Scientist: An isoleucine on a beta strand, with a leucine beside it and glutamates around the rim, marks this site on glutamyl-tRNA synthetase from Mycoplasmatota.

The target is: MTVNFKSNFVQNGNDFEVAFKAPLLQEDEFEGAKVIEFIDPERKIVNRFEFGEKEILIIAGPSSIQLVLDETVDNEYPVEGKFMPIVTFMKEYNKEENLFEFKYELLSTRGDEIGKFHITISIEE

The starting design, a helical minibinder of 82 residues, is: NEEELRAIRRIFLILTRLYPRFRGNYRFVRELARRLYRELRRRGFSFSEFSRNPEARERILEALRERGIDPEELYREFLARN

Here is the predicted structure of the unmutated complex.
């Protein structure tokens, strides 16, 4: 099975797109959440996504992020051996059996926008 | 209860950041997160301080290690059993 990953994001006023296909390494279910893992072919790191009903956990390299639909969530971002506080806000989340689409913002603790992300993940046979 | 599960998931994510080499064993990390949650409550440590304040978190983890709750040691024991 193949994972199709696409991320469109804005940082510092610039638009970026990351898109790739990767083999599905792991597919599981935990406490009602769909779990998938795959390797980012450019960064050579394992990406783990846990898709709950209104919650997404993202573990990718040094990043471990919690997103909750329509809620601000305190998170941390690794910088030079320390963790800097950040805030996430997930604006949209569409979950289907083999298609996950979500939009979230990264904010400073003061509420200033750091970035916007639109991620689409699909699984094909 | 849902508040408890959300707190445990938060600890789980913190552990994946603090101990990246545990990521090959997510079952262990989840068990450790549940144990740390119970220890924080039992010993009266603030979950808010643990989750939001890196300096307070390090002090709490050191206090737990002094009481025999050491994530690295528990991981070695887990590997020895499996």

Colleague: Every structure and outcome here is a model's prediction, with nothing measured in a lab. Each trial makes replacements in the template, the best binder so far, and is compared with it.

Scientist: What happens with R10M, R17L and R30I?

Colleague: The design ranks far worse. In the template, helix 1's R10 and R17 hydrogen-bond to the target backbone, while R17 and helix 3's R30 pair with target E76 and E50. Hydrophobic side chains cannot supply those bonds, which may be why no reliable pose emerges.

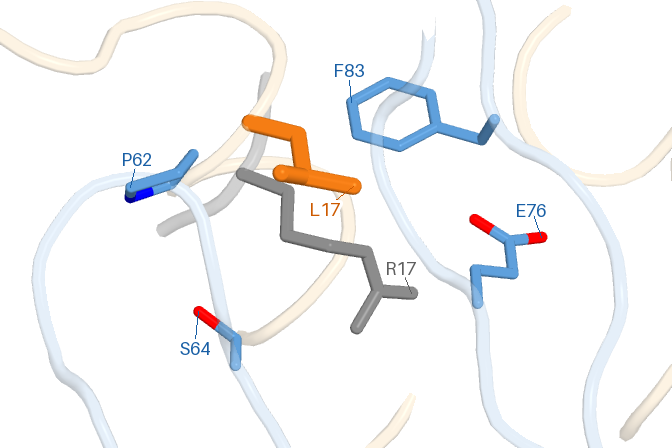
R17L overlaid on the earlier pose near target S64, E76 and F83, with the old side chain gray, the new orange and the target blue. Only one of the repeated predictions is pictured each time, with dashes for its possible hydrogen bonds; a bond that most other predictions lack is treated as absent in the text.

Scientist: And L13R, T16S and R17Q, all in helix 1?

Colleague: They score far below the template. Binder L13 normally rests against target L57 and I59, an awkward place for a charge, and glutamine cannot keep R17's salt bridge. Serine might preserve T16's bond to target S64, but the new placement is uncertain.

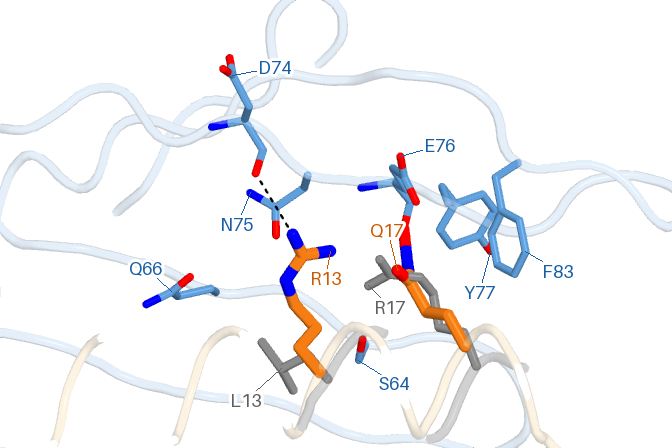
L13R and R17Q near target S64, Q66, E76 and F83.

Scientist: What about R10H, L18F and R23M?

Colleague: Binding is much less likely, by the model, and the pose is unresolved. Binder L18 has no steady contact to lose, but R10 and helix 2's R23 bond to the target backbone at D74 and G61. Removing those anchors could explain it.

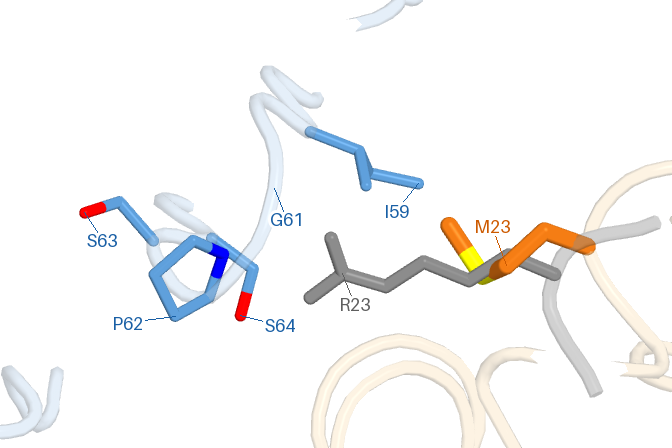
R23M beside target I59, G61 and P62.

Scientist: How do R9H, Y26L and R34V fare?

Colleague: They rank far worse, with no dependable pose. The template's R9 pairs with target E31 and E55, R34 with that same E31, and helix 3's Y26 lies against target R48 and I59. Lost charge and lost aromatic surface may both matter.

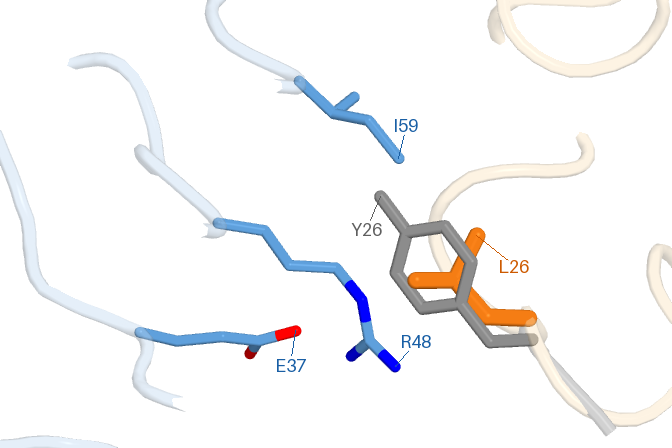
Y26L overlaid on the earlier pose near target E37, R48 and I59.

Scientist: Then R9I with R17I?

Colleague: This pair scores above the start and becomes the template. Both helix 1 positions trade salt bridges for packing: I9 meets target L57, and I17 meets target S64 and F83. Isoleucine plausibly suits those largely nonpolar neighbours, though neither replacement can be credited alone.

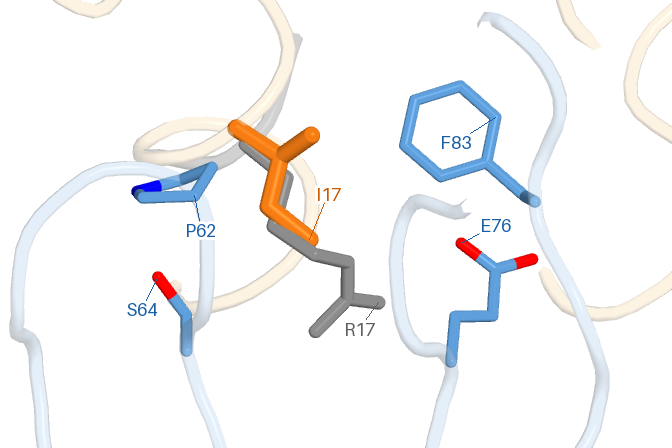
R17I beside target P62, S64, E76 and F83.

Scientist: What comes of Y26Q, R27H and R57I?

Colleague: A far worse ranking, and the binder cannot be placed reliably. Besides Y26's ring, the trial removes arginines that pair with target D28 and E76, from helices 3 and 5 respectively. That probably weakens the match to the acidic rim.

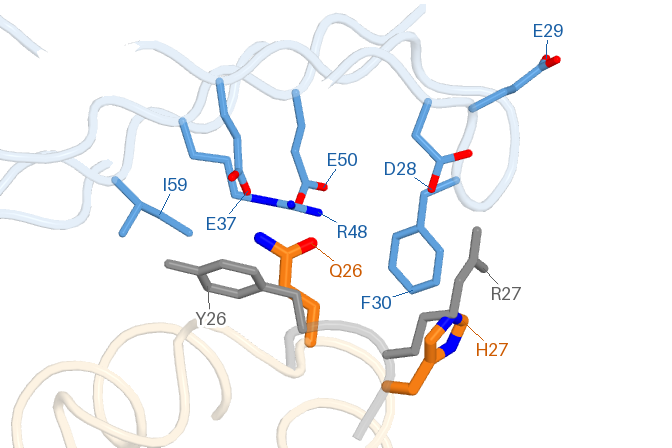
Y26Q and R27H overlaid on the earlier pose near target D28, F30, R48 and I59.

Scientist: And F12L, L13I and I17R?

Colleague: By the model, that design is far less likely to bind. Binder F12 and L13 both cover target I59, and a smaller or differently branched residue may fit poorly there. Arginine at 17 docks in the starting design, so it alone hardly explains the uncertain pose.

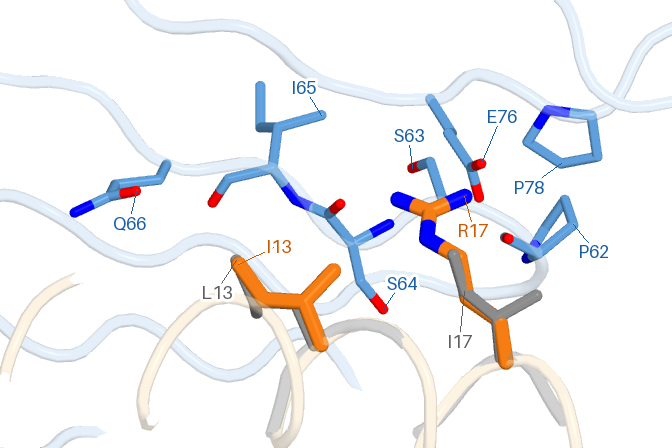
L13I and I17R overlaid on the earlier pose near target S64, I65, Q66 and E76.

Scientist: How about I17M with R30H?

Colleague: It scores far below the template, without a trustworthy pose. Binder R30 lies against target F30 and pairs with E31 and E50, which a shorter, mostly neutral histidine is unlikely to manage. Flexible methionine may also sit less snugly against target F83.

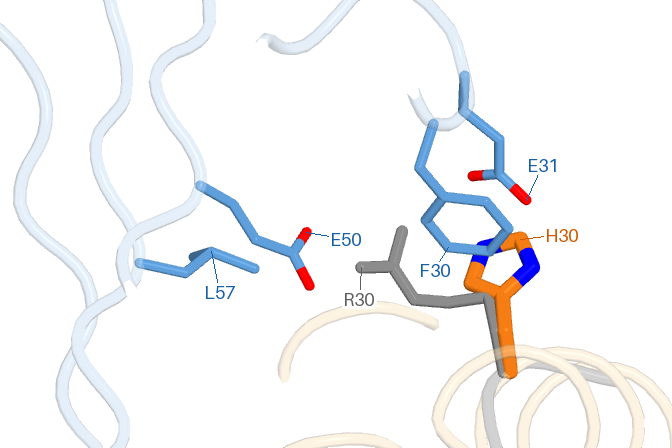
R30H overlaid on the earlier pose near target F30, E31 and E50.

Scientist: What do R6S, L13F and S51G do?

Colleague: The design ranks far worse, and its docking is unclear. Serine gives up R6's salt bridge to target E71, and phenylalanine may crowd L13's place by target S64 and Q66. Binder S51 only grazes the target, though glycine could loosen helix 4.

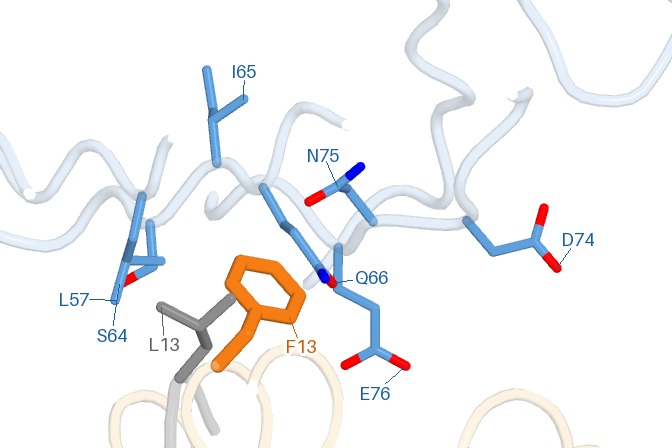
L13F among target L57, S64, I65 and Q66.

Scientist: And L5Q, F12Y and L74E?

Colleague: They rank far better, and all enter the template. Y12 keeps the ring's contact with target L57 and I59, reaches F30, and hydrogen-bonds to E50. Binder positions 5 and 74 make no steady contact, so the new hydroxyl is the likeliest cause, though it isn't isolated.

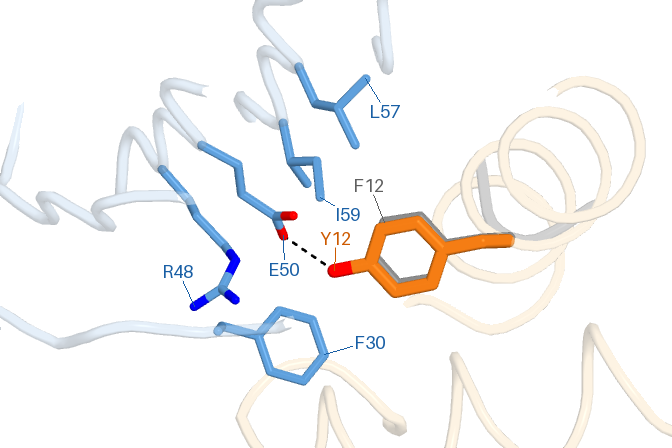
F12Y among target F30, E50, L57 and I59.

Scientist: What about R34D, R52E and R57Q?

Colleague: The model makes binding much less likely and settles on no clear pose. These arginines, in helices 3, 4 and 5, pair with target E31, D74 and E76. Glutamine drops the positive charge, and the acids presumably turn attraction into repulsion.

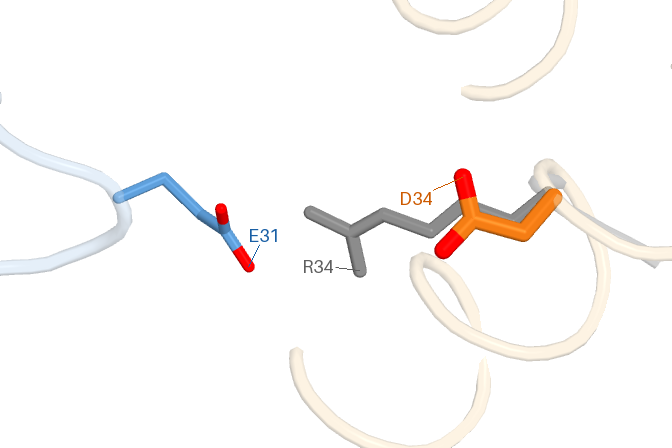
R34D overlaid on the earlier pose beside target E31.

Scientist: How do I9R, V29A and P54S fare?

Colleague: They score above the template and are carried forward. R9 keeps contact with target L57 and regains the salt bridge to E55, so arginine may serve both as a greasy stem and a charged tip. Binder A29 and S54 make no steady contact but could contribute indirectly. T16 loses its bond to target S64.

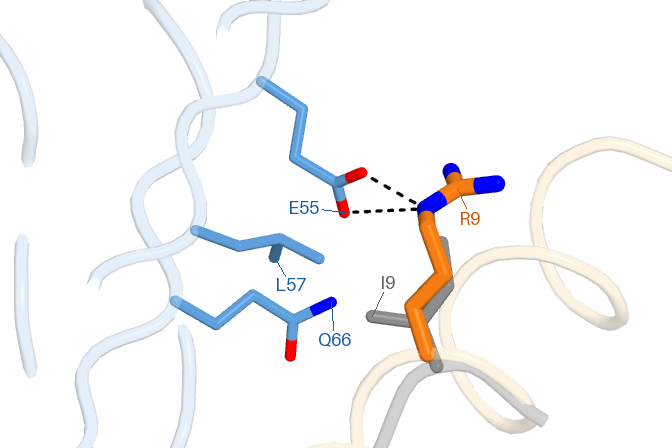
I9R beside target E55, L57 and Q66.

Scientist: Then R6E, R9E and Y12F?

Colleague: That ranks far worse, with no credible pose. Glutamates take positions that faced target E71 and E55, probably repelling them, and phenylalanine lacks the hydroxyl for target E50.

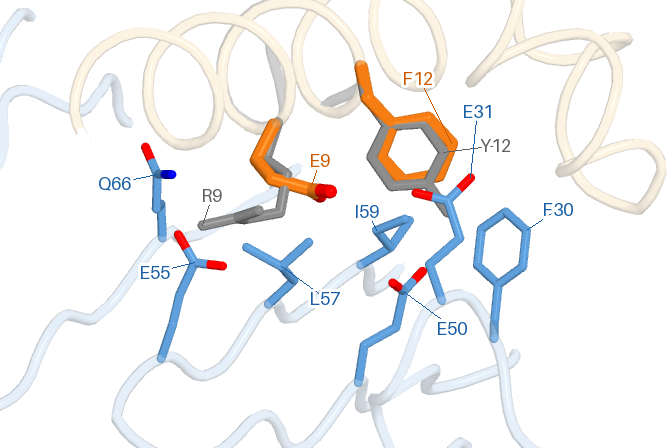
Y12F and R9E overlaid on the earlier pose near target E50, E55 and L57.

Scientist: And R6M with Y12W?

Colleague: The pair scores far below the template. M6 keeps the backbone bond to target Q66 and contact with V68, but loses the salt bridge to E71. W12 still covers target L57 and I59, without bonding to E50. Since the packing survives, the lost polar interactions seem responsible.

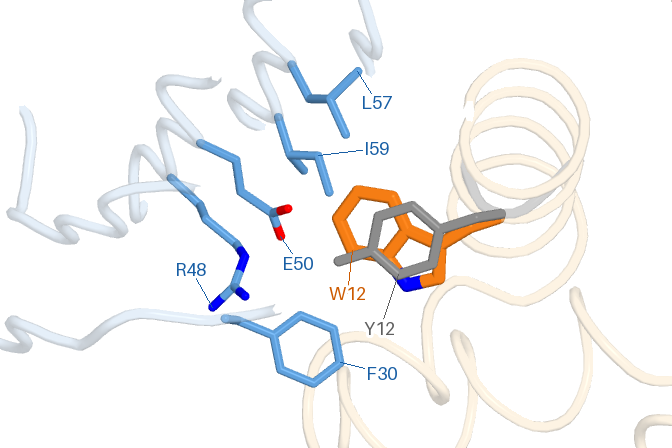
Y12W among target F30, E50, L57 and I59.

Scientist: What happens with L13Y, R23F and R57K?

Colleague: It is far less likely to bind, by the model. Y13 gains a hydrogen bond to target N75 but leaves I59, F23 loses the bond to target G61, and K57 keeps the salt bridge to target E76. The pose shifts, perhaps to accommodate the rings, and binder R6 loses its hold on target Q66 and V68.

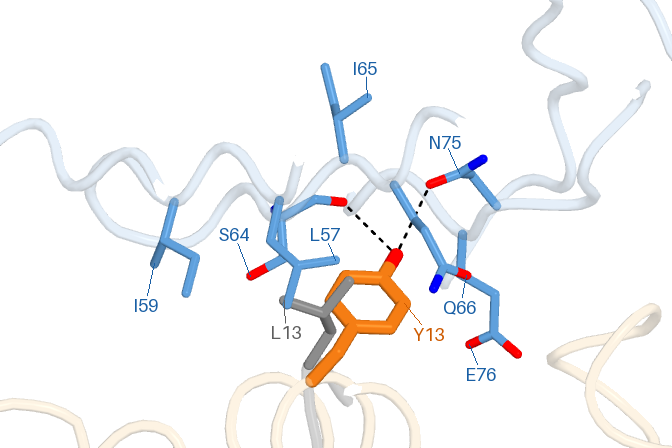
L13Y near target L57, I59, Q66 and N75.

Scientist: How about L13N, I17M and R52P?

Colleague: They rank far worse. Polar N13 retains only target L57, while M17 keeps target F83 but moves from P62, S63 and S64 toward E76 and P78. P52 loses the salt bridge to target D74. Thinner central packing and a lost rim charge probably both contribute.

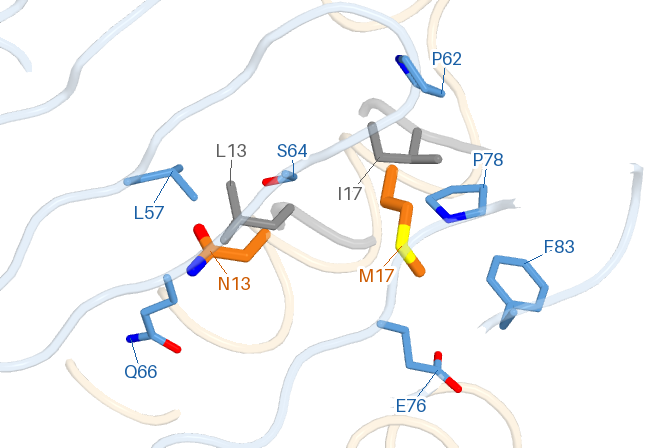
L13N and I17M near target L57, S64, P78 and F83.

Scientist: Which design is best overall?

Colleague: The template from the twelfth trial, which ranks far better than the start. It carries L5Q, F12Y, R17I, V29A, P54S and L74E, with position 9 back to arginine.

Its sequence is: NEEEQRAIRRIYLILTILYPRFRGNYRFARELARRLYRELRRRGFSFSEFSRNSEARERILEALRERGIDPEEEYREFLARN

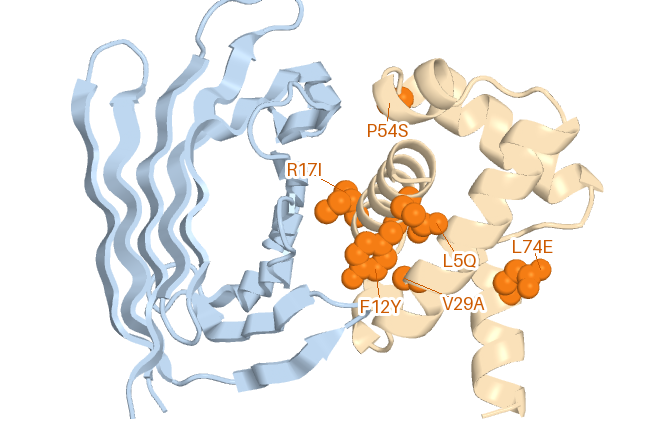
The final complex, with the target pale blue, the binder pale orange and side chains that differ from the start as orange spheres.

Scientist: So what does this target want from a binder?

Colleague: The predictions favor a helix laying nonpolar side chains across the target's strands: binder Y12 and L13 over target L57 and I59, with the tyrosine hydroxyl reaching E50, and binder I17 against target F83. Around them, they favor arginines at binder positions 6, 9, 30, 34, 52 and 57 facing the acidic rim, R10 and R23 bonding to the target backbone, and Y26 against target R48 and I59.

Because replacements come in groups, rules for single positions remain inferences. Still, the predictions argue against placing acids opposite the rim, stripping its arginine partners without gaining packing, removing the hydroxyl at binder position 12, or changing the size, shape or polarity of binder L13.